# A helical minibinder against a halobacterial ArsR regulator

A lone tryptophan marks the binding site on this target, an ArsR family transcriptional regulator from Halobacteria. It lies on a helix near the C-terminus, in a surface that mixes leucine-rich patches with charged side chains. The binder is an 87-residue miniprotein.

Target sequence: MGFESRSEDELEDLAGIYKGLSHEARLAILYGLSEDASLNQISDFLSITRGALQDHIEMLLDAELIYRPTDSGKTYDLTPLGEHLIKQLEDNEDDVLEALEELEEAETRLEEDYQAQLSGVEDEDLVDDKKLERKIHTEKWEEVAEKIRNLLNR

Starting binder: SDDDDDDDDDEEFRRRIDDLFDEASDDDDYAYLIAIVASSSDGLSEDRIINRYAYALHLFRENSPGNRNMRFLLLFPLIQQLQRLRQ

Predicted starting complex, target first:
Amino acid sequence: MGFESRSEDELEDLAGIYKGLSHEARLAILYGLSEDASLNQISDFLSITRGALQDHIEMLLDAELIYRPTDSGKTYDLTPLGEHLIKQLEDNEDDVLEALEELEEAETRLEEDYQAQLSGVEDEDLVDDKKLERKIHTEKWEEVAEKIRNLLNR
Amino acid sequence: SDDDDDDDDDEEFRRRIDDLFDEASDDDDYAYLIAIVASSSDGLSEDRIINRYAYALHLFRENSPGNRNMRFLLLFPLIQQLQRLRQ
């Protein structure tokens, strides 16, 4: 079965995982739990309210990245999924951050090159604005693709 | 032919991503976008994976420029998918 067989429920579950990972406070909770930090230590580190911390905890529970090992306790542990994702993040975080920084630099240079090209366009050389916008749009994302290829081929 | 079908599928992907970005308003919508990109790209050739992710990365920059977290999260499955292909 290919990608076309993925159900709406499977997509919603996957989206829930990305939602769970999409905030620095929730990443800090996951990293902290992986290192046996208490929620109080994590809350102090983040300087957030108890309500904000509990909201993040509920999102991580909903994403099934953490669980409560006892019904009466206020402790949480990583699920096997949470452990797997944190290990993948730890293994790849430096490469991903480097790639993101290099990508941002390339995008800045591309924008500067585009502005330099526009300053050389004469009035009678003004083209259909939509056609120019589509060309620039295509060039920008194709440059992103080329930077990714270069980063991954070293 | 098979090559024409791949190009048509990639154009349909880009149209779908455009539509999702036009309607996106919060982190739930952006997380769903990442899930769509990741699930639809897995198993494709390296060039198609890179092109699909590059398109989405570019649109996140254009539509949500302060949201580096979503671009970080999008790069994560990209790297995993390419590592699986190269093994």

All structures and binding effects here come from computation, not from measurement. Each mutant is compared with the reference, the best design up to that point. Swaps are always in the binder, and the residues they touch belong to the target.

## The acidic edge and the Ser22 patch

The first mutant changes arginine 61 to tyrosine and methionine 70 to phenylalanine. Arg61 forms a salt bridge with target Glu107, and Met70 rests on Ser22. The predicted consequence for complex formation is a gain, and this mutant becomes the reference. The new rings keep the same partners, while binder His58 now hydrogen bonds to Glu107 and binder Arg71 moves its salt bridge from Glu107 to Glu104. Either swap, or this rearrangement, could be responsible.

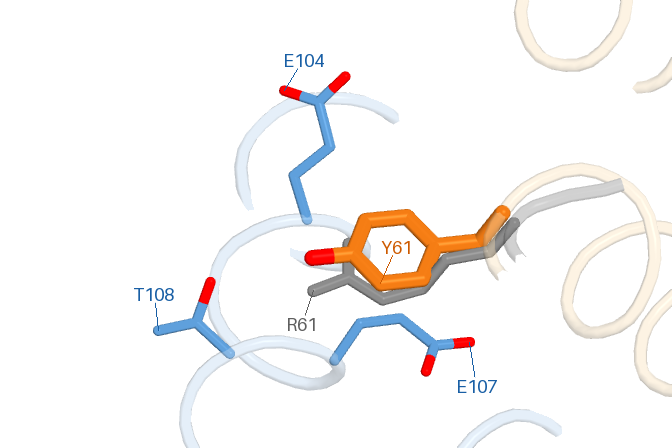
Arginine 61 to tyrosine beside Glu104, Glu107 and Thr108, with the old side chain gray, the new one orange and target residues blue. The close-ups each come from a single predicted structure, whose polar contacts are dashed; the discussion ignores those that don't recur across predictions.

Next, tyrosine 61 returns to arginine and asparagine 69 goes to proline. Tyr61 lies against target Glu107, and Asn69 hydrogen bonds to the backbone of Ser22. Put simply, the binder is predicted to stick about as before, so the reference stays. Arg61 recovers its salt bridge, while Pro69 only grazes Ser22. The effects may cancel, or both may be small.

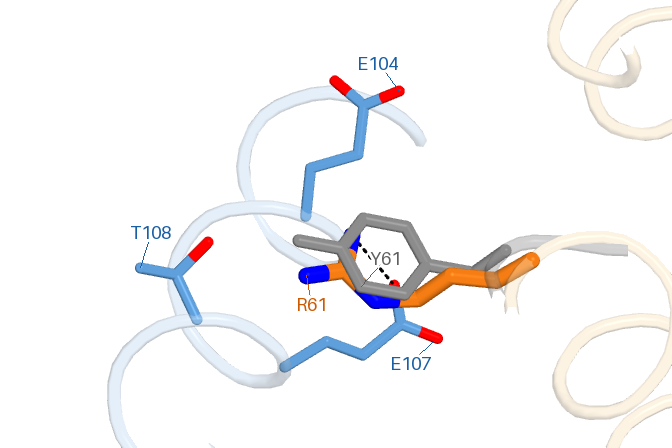
Tyrosine 61 to arginine, with target Glu104, Glu107 and Thr108.

## The target's N-terminal helix and its surroundings

Tyrosine 32 to tryptophan enlarges a ring that touches target Ala15. The resulting binder is predicted to grip about as firmly as the reference and is not kept. Trp32 also reaches Leu11 and Glu12, but this extra contact apparently adds little.

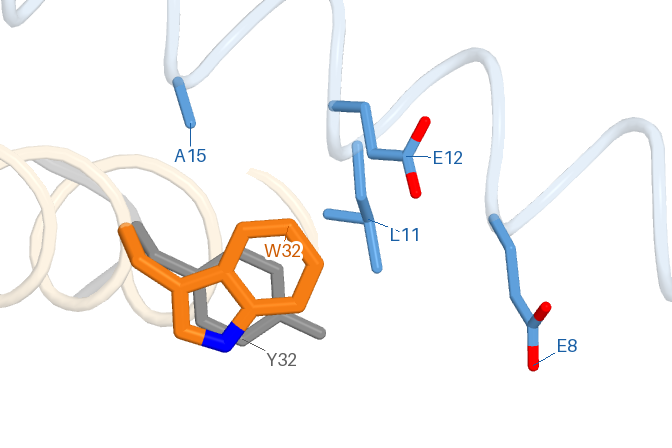
Tyrosine 32 to tryptophan, with target Glu8, Leu11, Glu12 and Ala15.

Alanine 35 to tyrosine comes with isoleucine 79 to arginine. Ala35 nestles against target Leu14, Ala15 and Tyr18, and Ile79 skims Asn92 and Val96. For complex formation, the computed result is a large loss. Tyr35 trades Ala15 for Leu11, and Arg79 gains a hydrogen bond to Asn92 and a salt bridge with Asp95. A bulky ring may crowd the space that alanine fits, though the swaps cannot be separated.

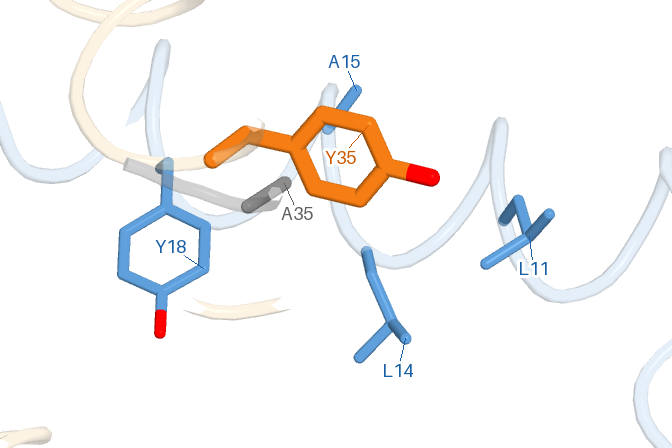
Alanine 35 to tyrosine, with target Leu11, Leu14, Ala15 and Tyr18.

Phenylalanine 70 to tryptophan alters the ring lying on target Ser22. The modelled binder sticks about as tightly as before, and the reference stands. Trp70 still touches only Ser22, so the larger ring seems to find nothing more to cover.

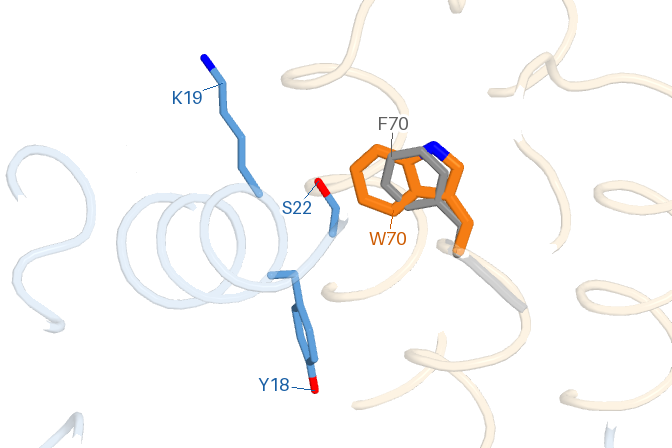
Phenylalanine 70 to tryptophan, with target Tyr18, Lys19 and Ser22.

## The target's C-terminal helix and the central hydrophobic patch

Isoleucine 50 to tryptophan replaces a side chain seated among target Ala145, Ile148 and Arg149. It yields a binder with a far weaker predicted grip. Trp50 leaves Ala145 and leans toward Leu152, and the neighbouring binder Asn51 loses its hydrogen bond to Arg149. The indole is probably too large to let these helices meet as before.

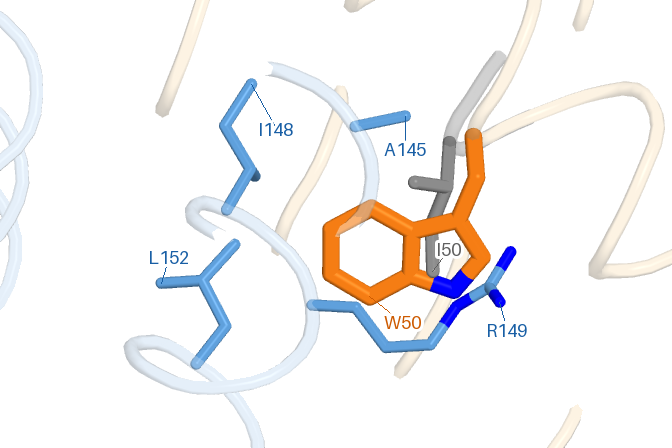
Isoleucine 50 to tryptophan, with target Ala145, Ile148, Arg149 and Leu152.

Another mutant combines isoleucine 34 to threonine with leucine 75 to glutamine. Ile34 contacts target Tyr18, and Leu75 sits against Val96, Ala99 and Leu100. The expected effect on complex formation is a large loss. Thr34 keeps Tyr18, but Gln75 only brushes the surrounding leucines and valine. Both swaps put polar groups against largely nonpolar surface, where shedding water is costly, so either may contribute.

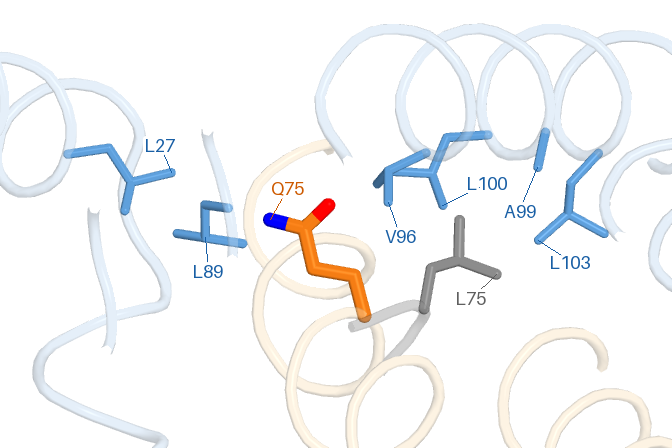
Leucine 75 to glutamine, with target Leu27, Leu89, Val96, Ala99, Leu100 and Leu103.

Glutamate 62 to lysine reverses a charge in loose contact with target His137 and Lys140. In plain terms, the binder is predicted to stick less tightly. Lys62 stays only faintly in touch with His137. Attraction to Lys140 has plausibly become repulsion, which can act without close contact.

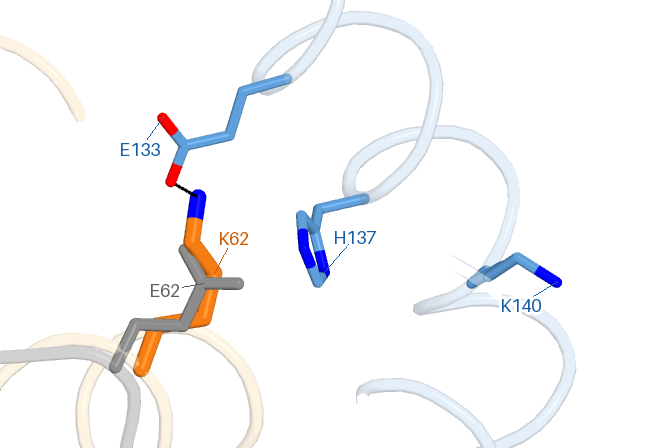
Glutamate 62 to lysine, with target Glu133, His137 and Lys140.

## Along the binder's fourth helix and its neighbours

Arginine 71 to valine is paired with isoleucine 79 to leucine. Arg71 makes a salt bridge with target Glu104, while Ile79 lightly meets Asn92 and Val96. Compared with the reference, this binder grips far less firmly in the model. Val71 touches Leu100, and Leu79 settles against Asn92, Asp95 and Val96. The missing salt bridge is a likelier cause than the conservative swap at 79, but neither is isolated.

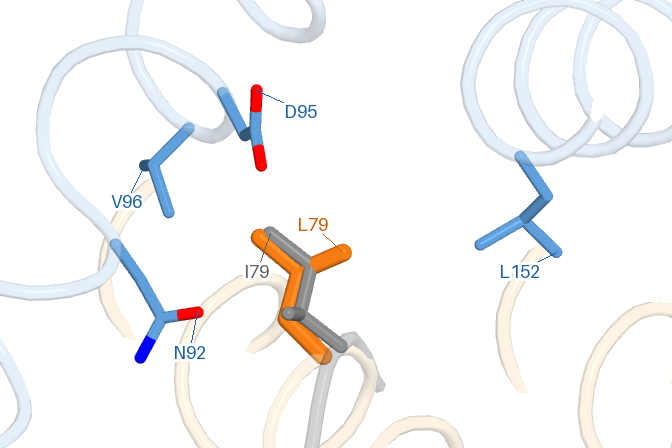
Isoleucine 79 to leucine, with target Asn92, Asp95, Val96 and Leu152.

Leucine 73 to phenylalanine changes a contact with target Leu21 and Ser22. The predicted consequence for the complex is a loss. Phe73 extends to Leu27 and Leu89, while binder Phe72 loses Leu27. The adjacent rings may be competing for the same space.

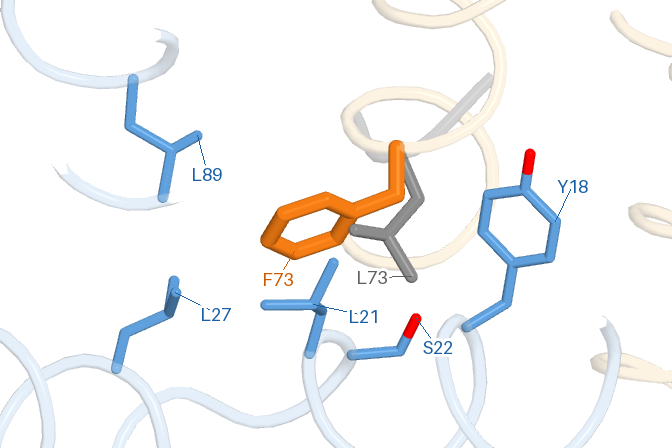
Leucine 73 to phenylalanine, with target Tyr18, Leu21, Ser22, Leu27 and Leu89.

Leucine 78 to lysine accompanies arginine 86 to leucine. Leu78 touches target Ile148, and Arg86 hydrogen bonds to the backbone of Leu152. Put simply, the pair is expected to make the binder stick less tightly. Lys78 now lies by Gln88, and Leu86 by Leu14 and Ile17. Such different partners suggest a shifted pose, with both holds on the target's C-terminal helix given up.

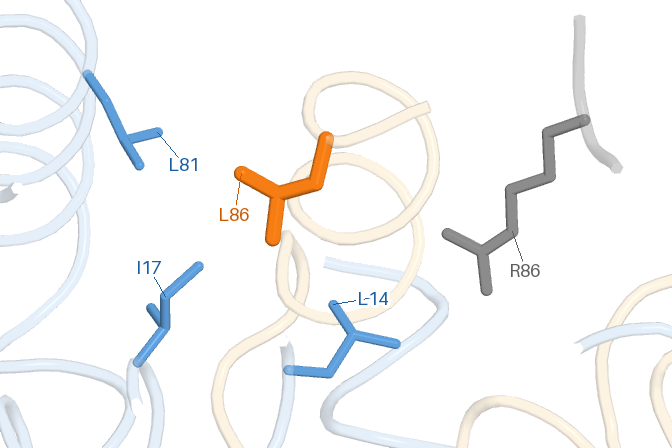
Arginine 86 to leucine, with target Leu14, Ile17 and Leu81 and the old binder overlaid on the new pose.

Tyrosine 61 to arginine appears again, now with isoleucine 79 to methionine. Tyr61 rests on target Glu107, and Ile79 is at the fringe of Asn92 and Val96. The predicted grip is about as firm as that of the reference, which remains in place. Arg61 restores its salt bridge and Met79 contacts Val96. Arginine has now come out level alongside different swaps, hinting that position 61 accepts either residue.

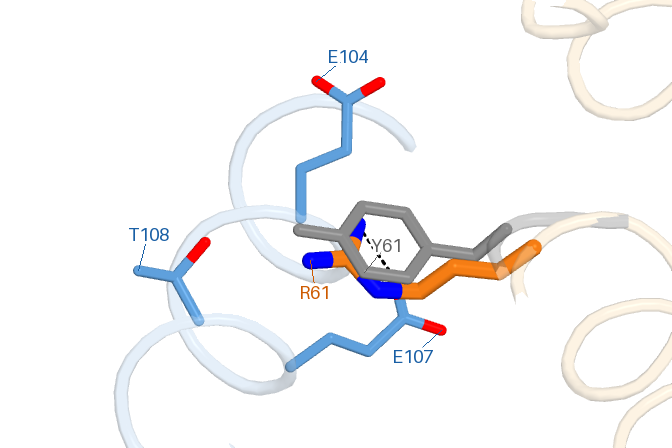
Tyrosine 61 to arginine, with target Glu104, Glu107 and Thr108.

Alanine 35 to arginine is combined with leucine 57 to methionine. Ala35 fits against target Leu14, Ala15 and Tyr18, and Leu57 grazes Leu103 and Ile148. The computed effect on complex formation is a large loss. The model cannot place this binder reliably, so no new contacts can be read. Together with the tyrosine mutant, this suggests little room at 35, although both carry a second swap.

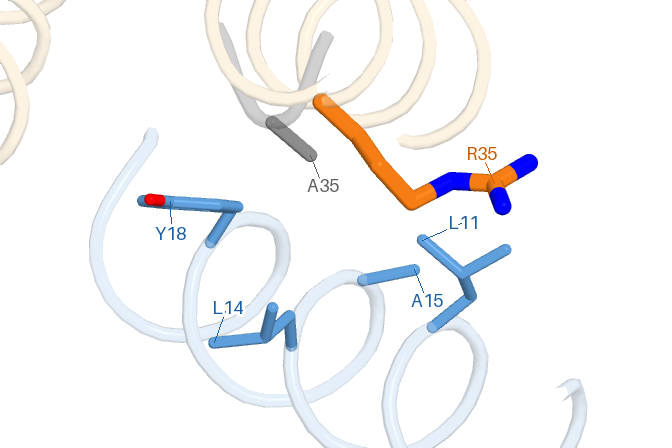
Alanine 35 to arginine, with target Leu11, Leu14, Ala15 and Tyr18.

Arginine 71 to leucine and leucine 78 to valine replace the residues that meet target Glu104 and Ile148, respectively. This binder is predicted to stick much less tightly. Leu71 touches Leu100, and the shorter Val78 hardly reaches Ile148. Losing the charge pair, loosening the hydrophobic contact, or both could explain the drop.

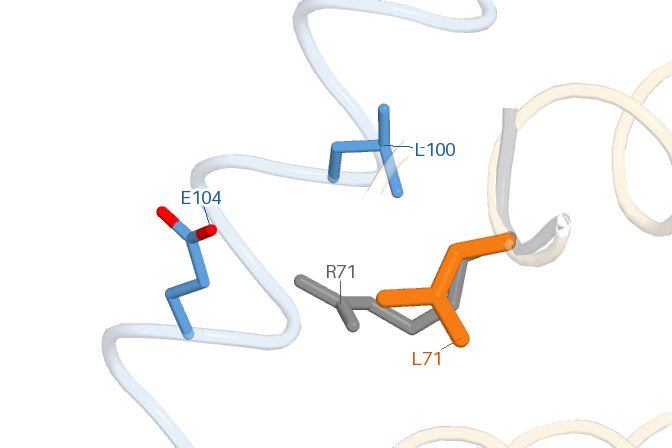
Arginine 71 to leucine, with target Leu100 and Glu104.

Arginine 71 to aspartate comes with phenylalanine 72 to isoleucine. Arg71 pairs with target Glu104, and Phe72 spans Leu27, Leu89, Val96, Leu97 and Leu100. The pair yields a far weaker modelled grip. Asp71 lies against Leu100, bringing negative charge to an acidic helix, and Ile72 retains only Val96 and Leu100. Every mutant lacking Arg71 has fared poorly, though here the smaller side chain at 72 is an equally plausible cause.

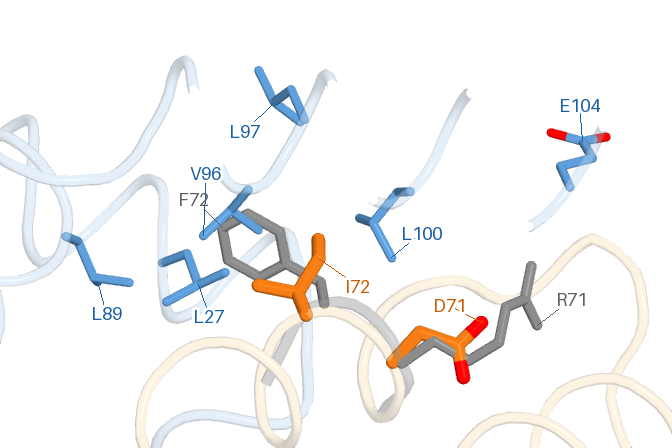
Phenylalanine 72 to isoleucine and arginine 71 to aspartate, with target Leu27, Leu89, Val96, Leu97, Leu100 and Glu104.

## Around the rim of the interface

Asparagine 69 to isoleucine replaces a side chain that touches target Ser22 and hydrogen bonds to its backbone. The predicted consequence for complex formation is a gain, making this the new reference. Ile69 keeps the contact without the hydrogen bond, and binder Phe72 picks up Glu93. A nonpolar side chain may be easier to bury here, but the contacts do not clearly explain the gain.

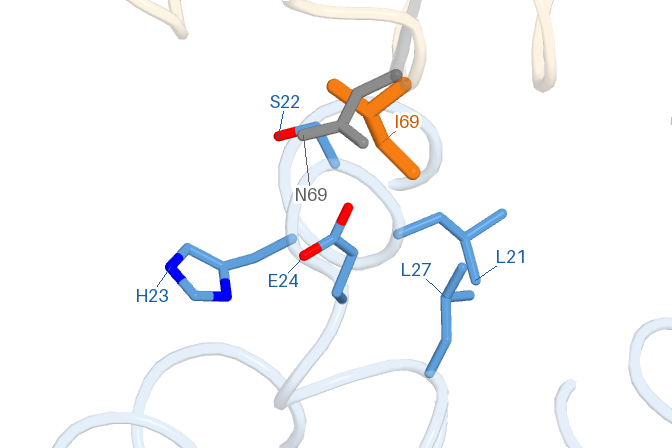
Asparagine 69 to isoleucine, with target Leu21, Ser22, His23, Glu24 and Leu27.

Isoleucine 79 to phenylalanine enlarges a residue that just reaches target Asn92 and Val96. The binder is expected to stick about as before, and the swap is not carried forward. Phe79 contacts Val96, Ala99 and Leu152. As with methionine, a fuller contact brings no evident benefit, suggesting a tolerant position.

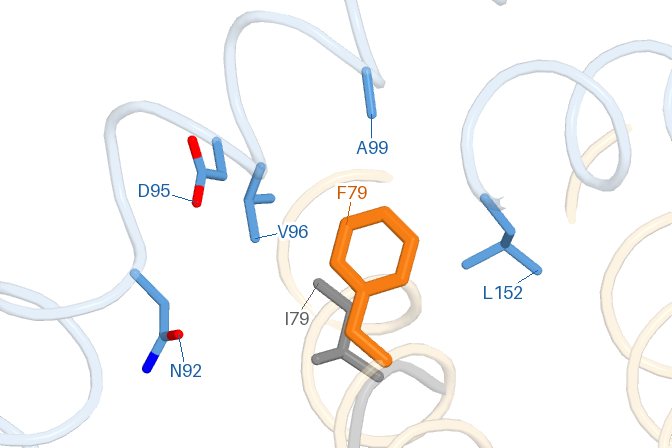
Isoleucine 79 to phenylalanine, with target Asn92, Asp95, Val96, Ala99 and Leu152.

Tyrosine 32 to arginine replaces the ring over target Ala15. It yields a binder predicted to grip less firmly than the reference. Arg32 touches Leu11 and Ala15 and forms a salt bridge with Glu12. Since tryptophan is tolerated, this spot may suit an aromatic ring better than a flexible, charged chain.

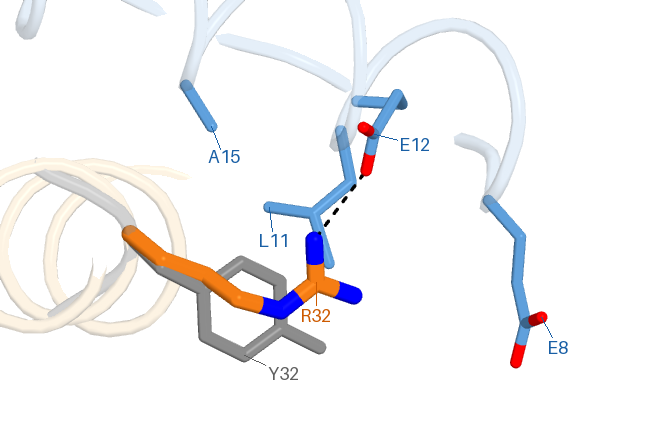
Tyrosine 32 to arginine, with target Glu8, Leu11, Glu12 and Ala15.

## The whole interface

The best design carries arginine 61 to tyrosine, methionine 70 to phenylalanine and asparagine 69 to isoleucine. It is predicted to bind far better than the starting binder, with a confidently modelled interface.

Final binder: SDDDDDDDDDEEFRRRIDDLFDEASDDDDYAYLIAIVASSSDGLSEDRIINRYAYALHLFYENSPGNRIFRFLLLFPLIQQLQRLRQ

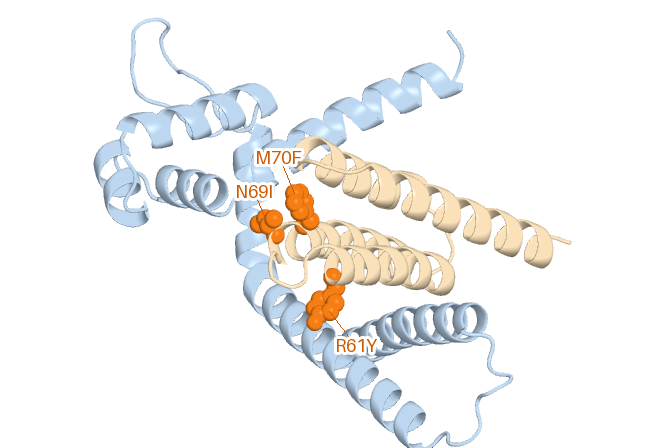
The final complex, with the target pale blue, the binder pale orange and the side chains that differ from the start as orange spheres.

The predictions favor closely fitted nonpolar side chains at the centre: binder Ile50 against target Ala145 and Ile148, and binder Leu73 against target Leu21. Paired swaps point, less certainly, to a small residue at binder 35, a broad ring at 72, and aliphatic residues at 34, 75 and 78. Target Trp141 stays covered by binder Arg14, Asn51, Tyr55 and His58, none of which is varied.

At the edge, the predictions favor an acid over lysine at binder 62, near target Lys140, and probably arginine at 71, facing target Glu104. Beside target Ser22, isoleucine suits binder 69, and either phenylalanine or tryptophan serves at 70. Binder 32 does best as an aromatic, while 61 and 79 appear to allow some variety.

The changes to avoid are extra bulk at binder 50, 73 and probably 35, polar groups on the target's hydrophobic patches, and trading a fitted side chain merely to add a salt bridge.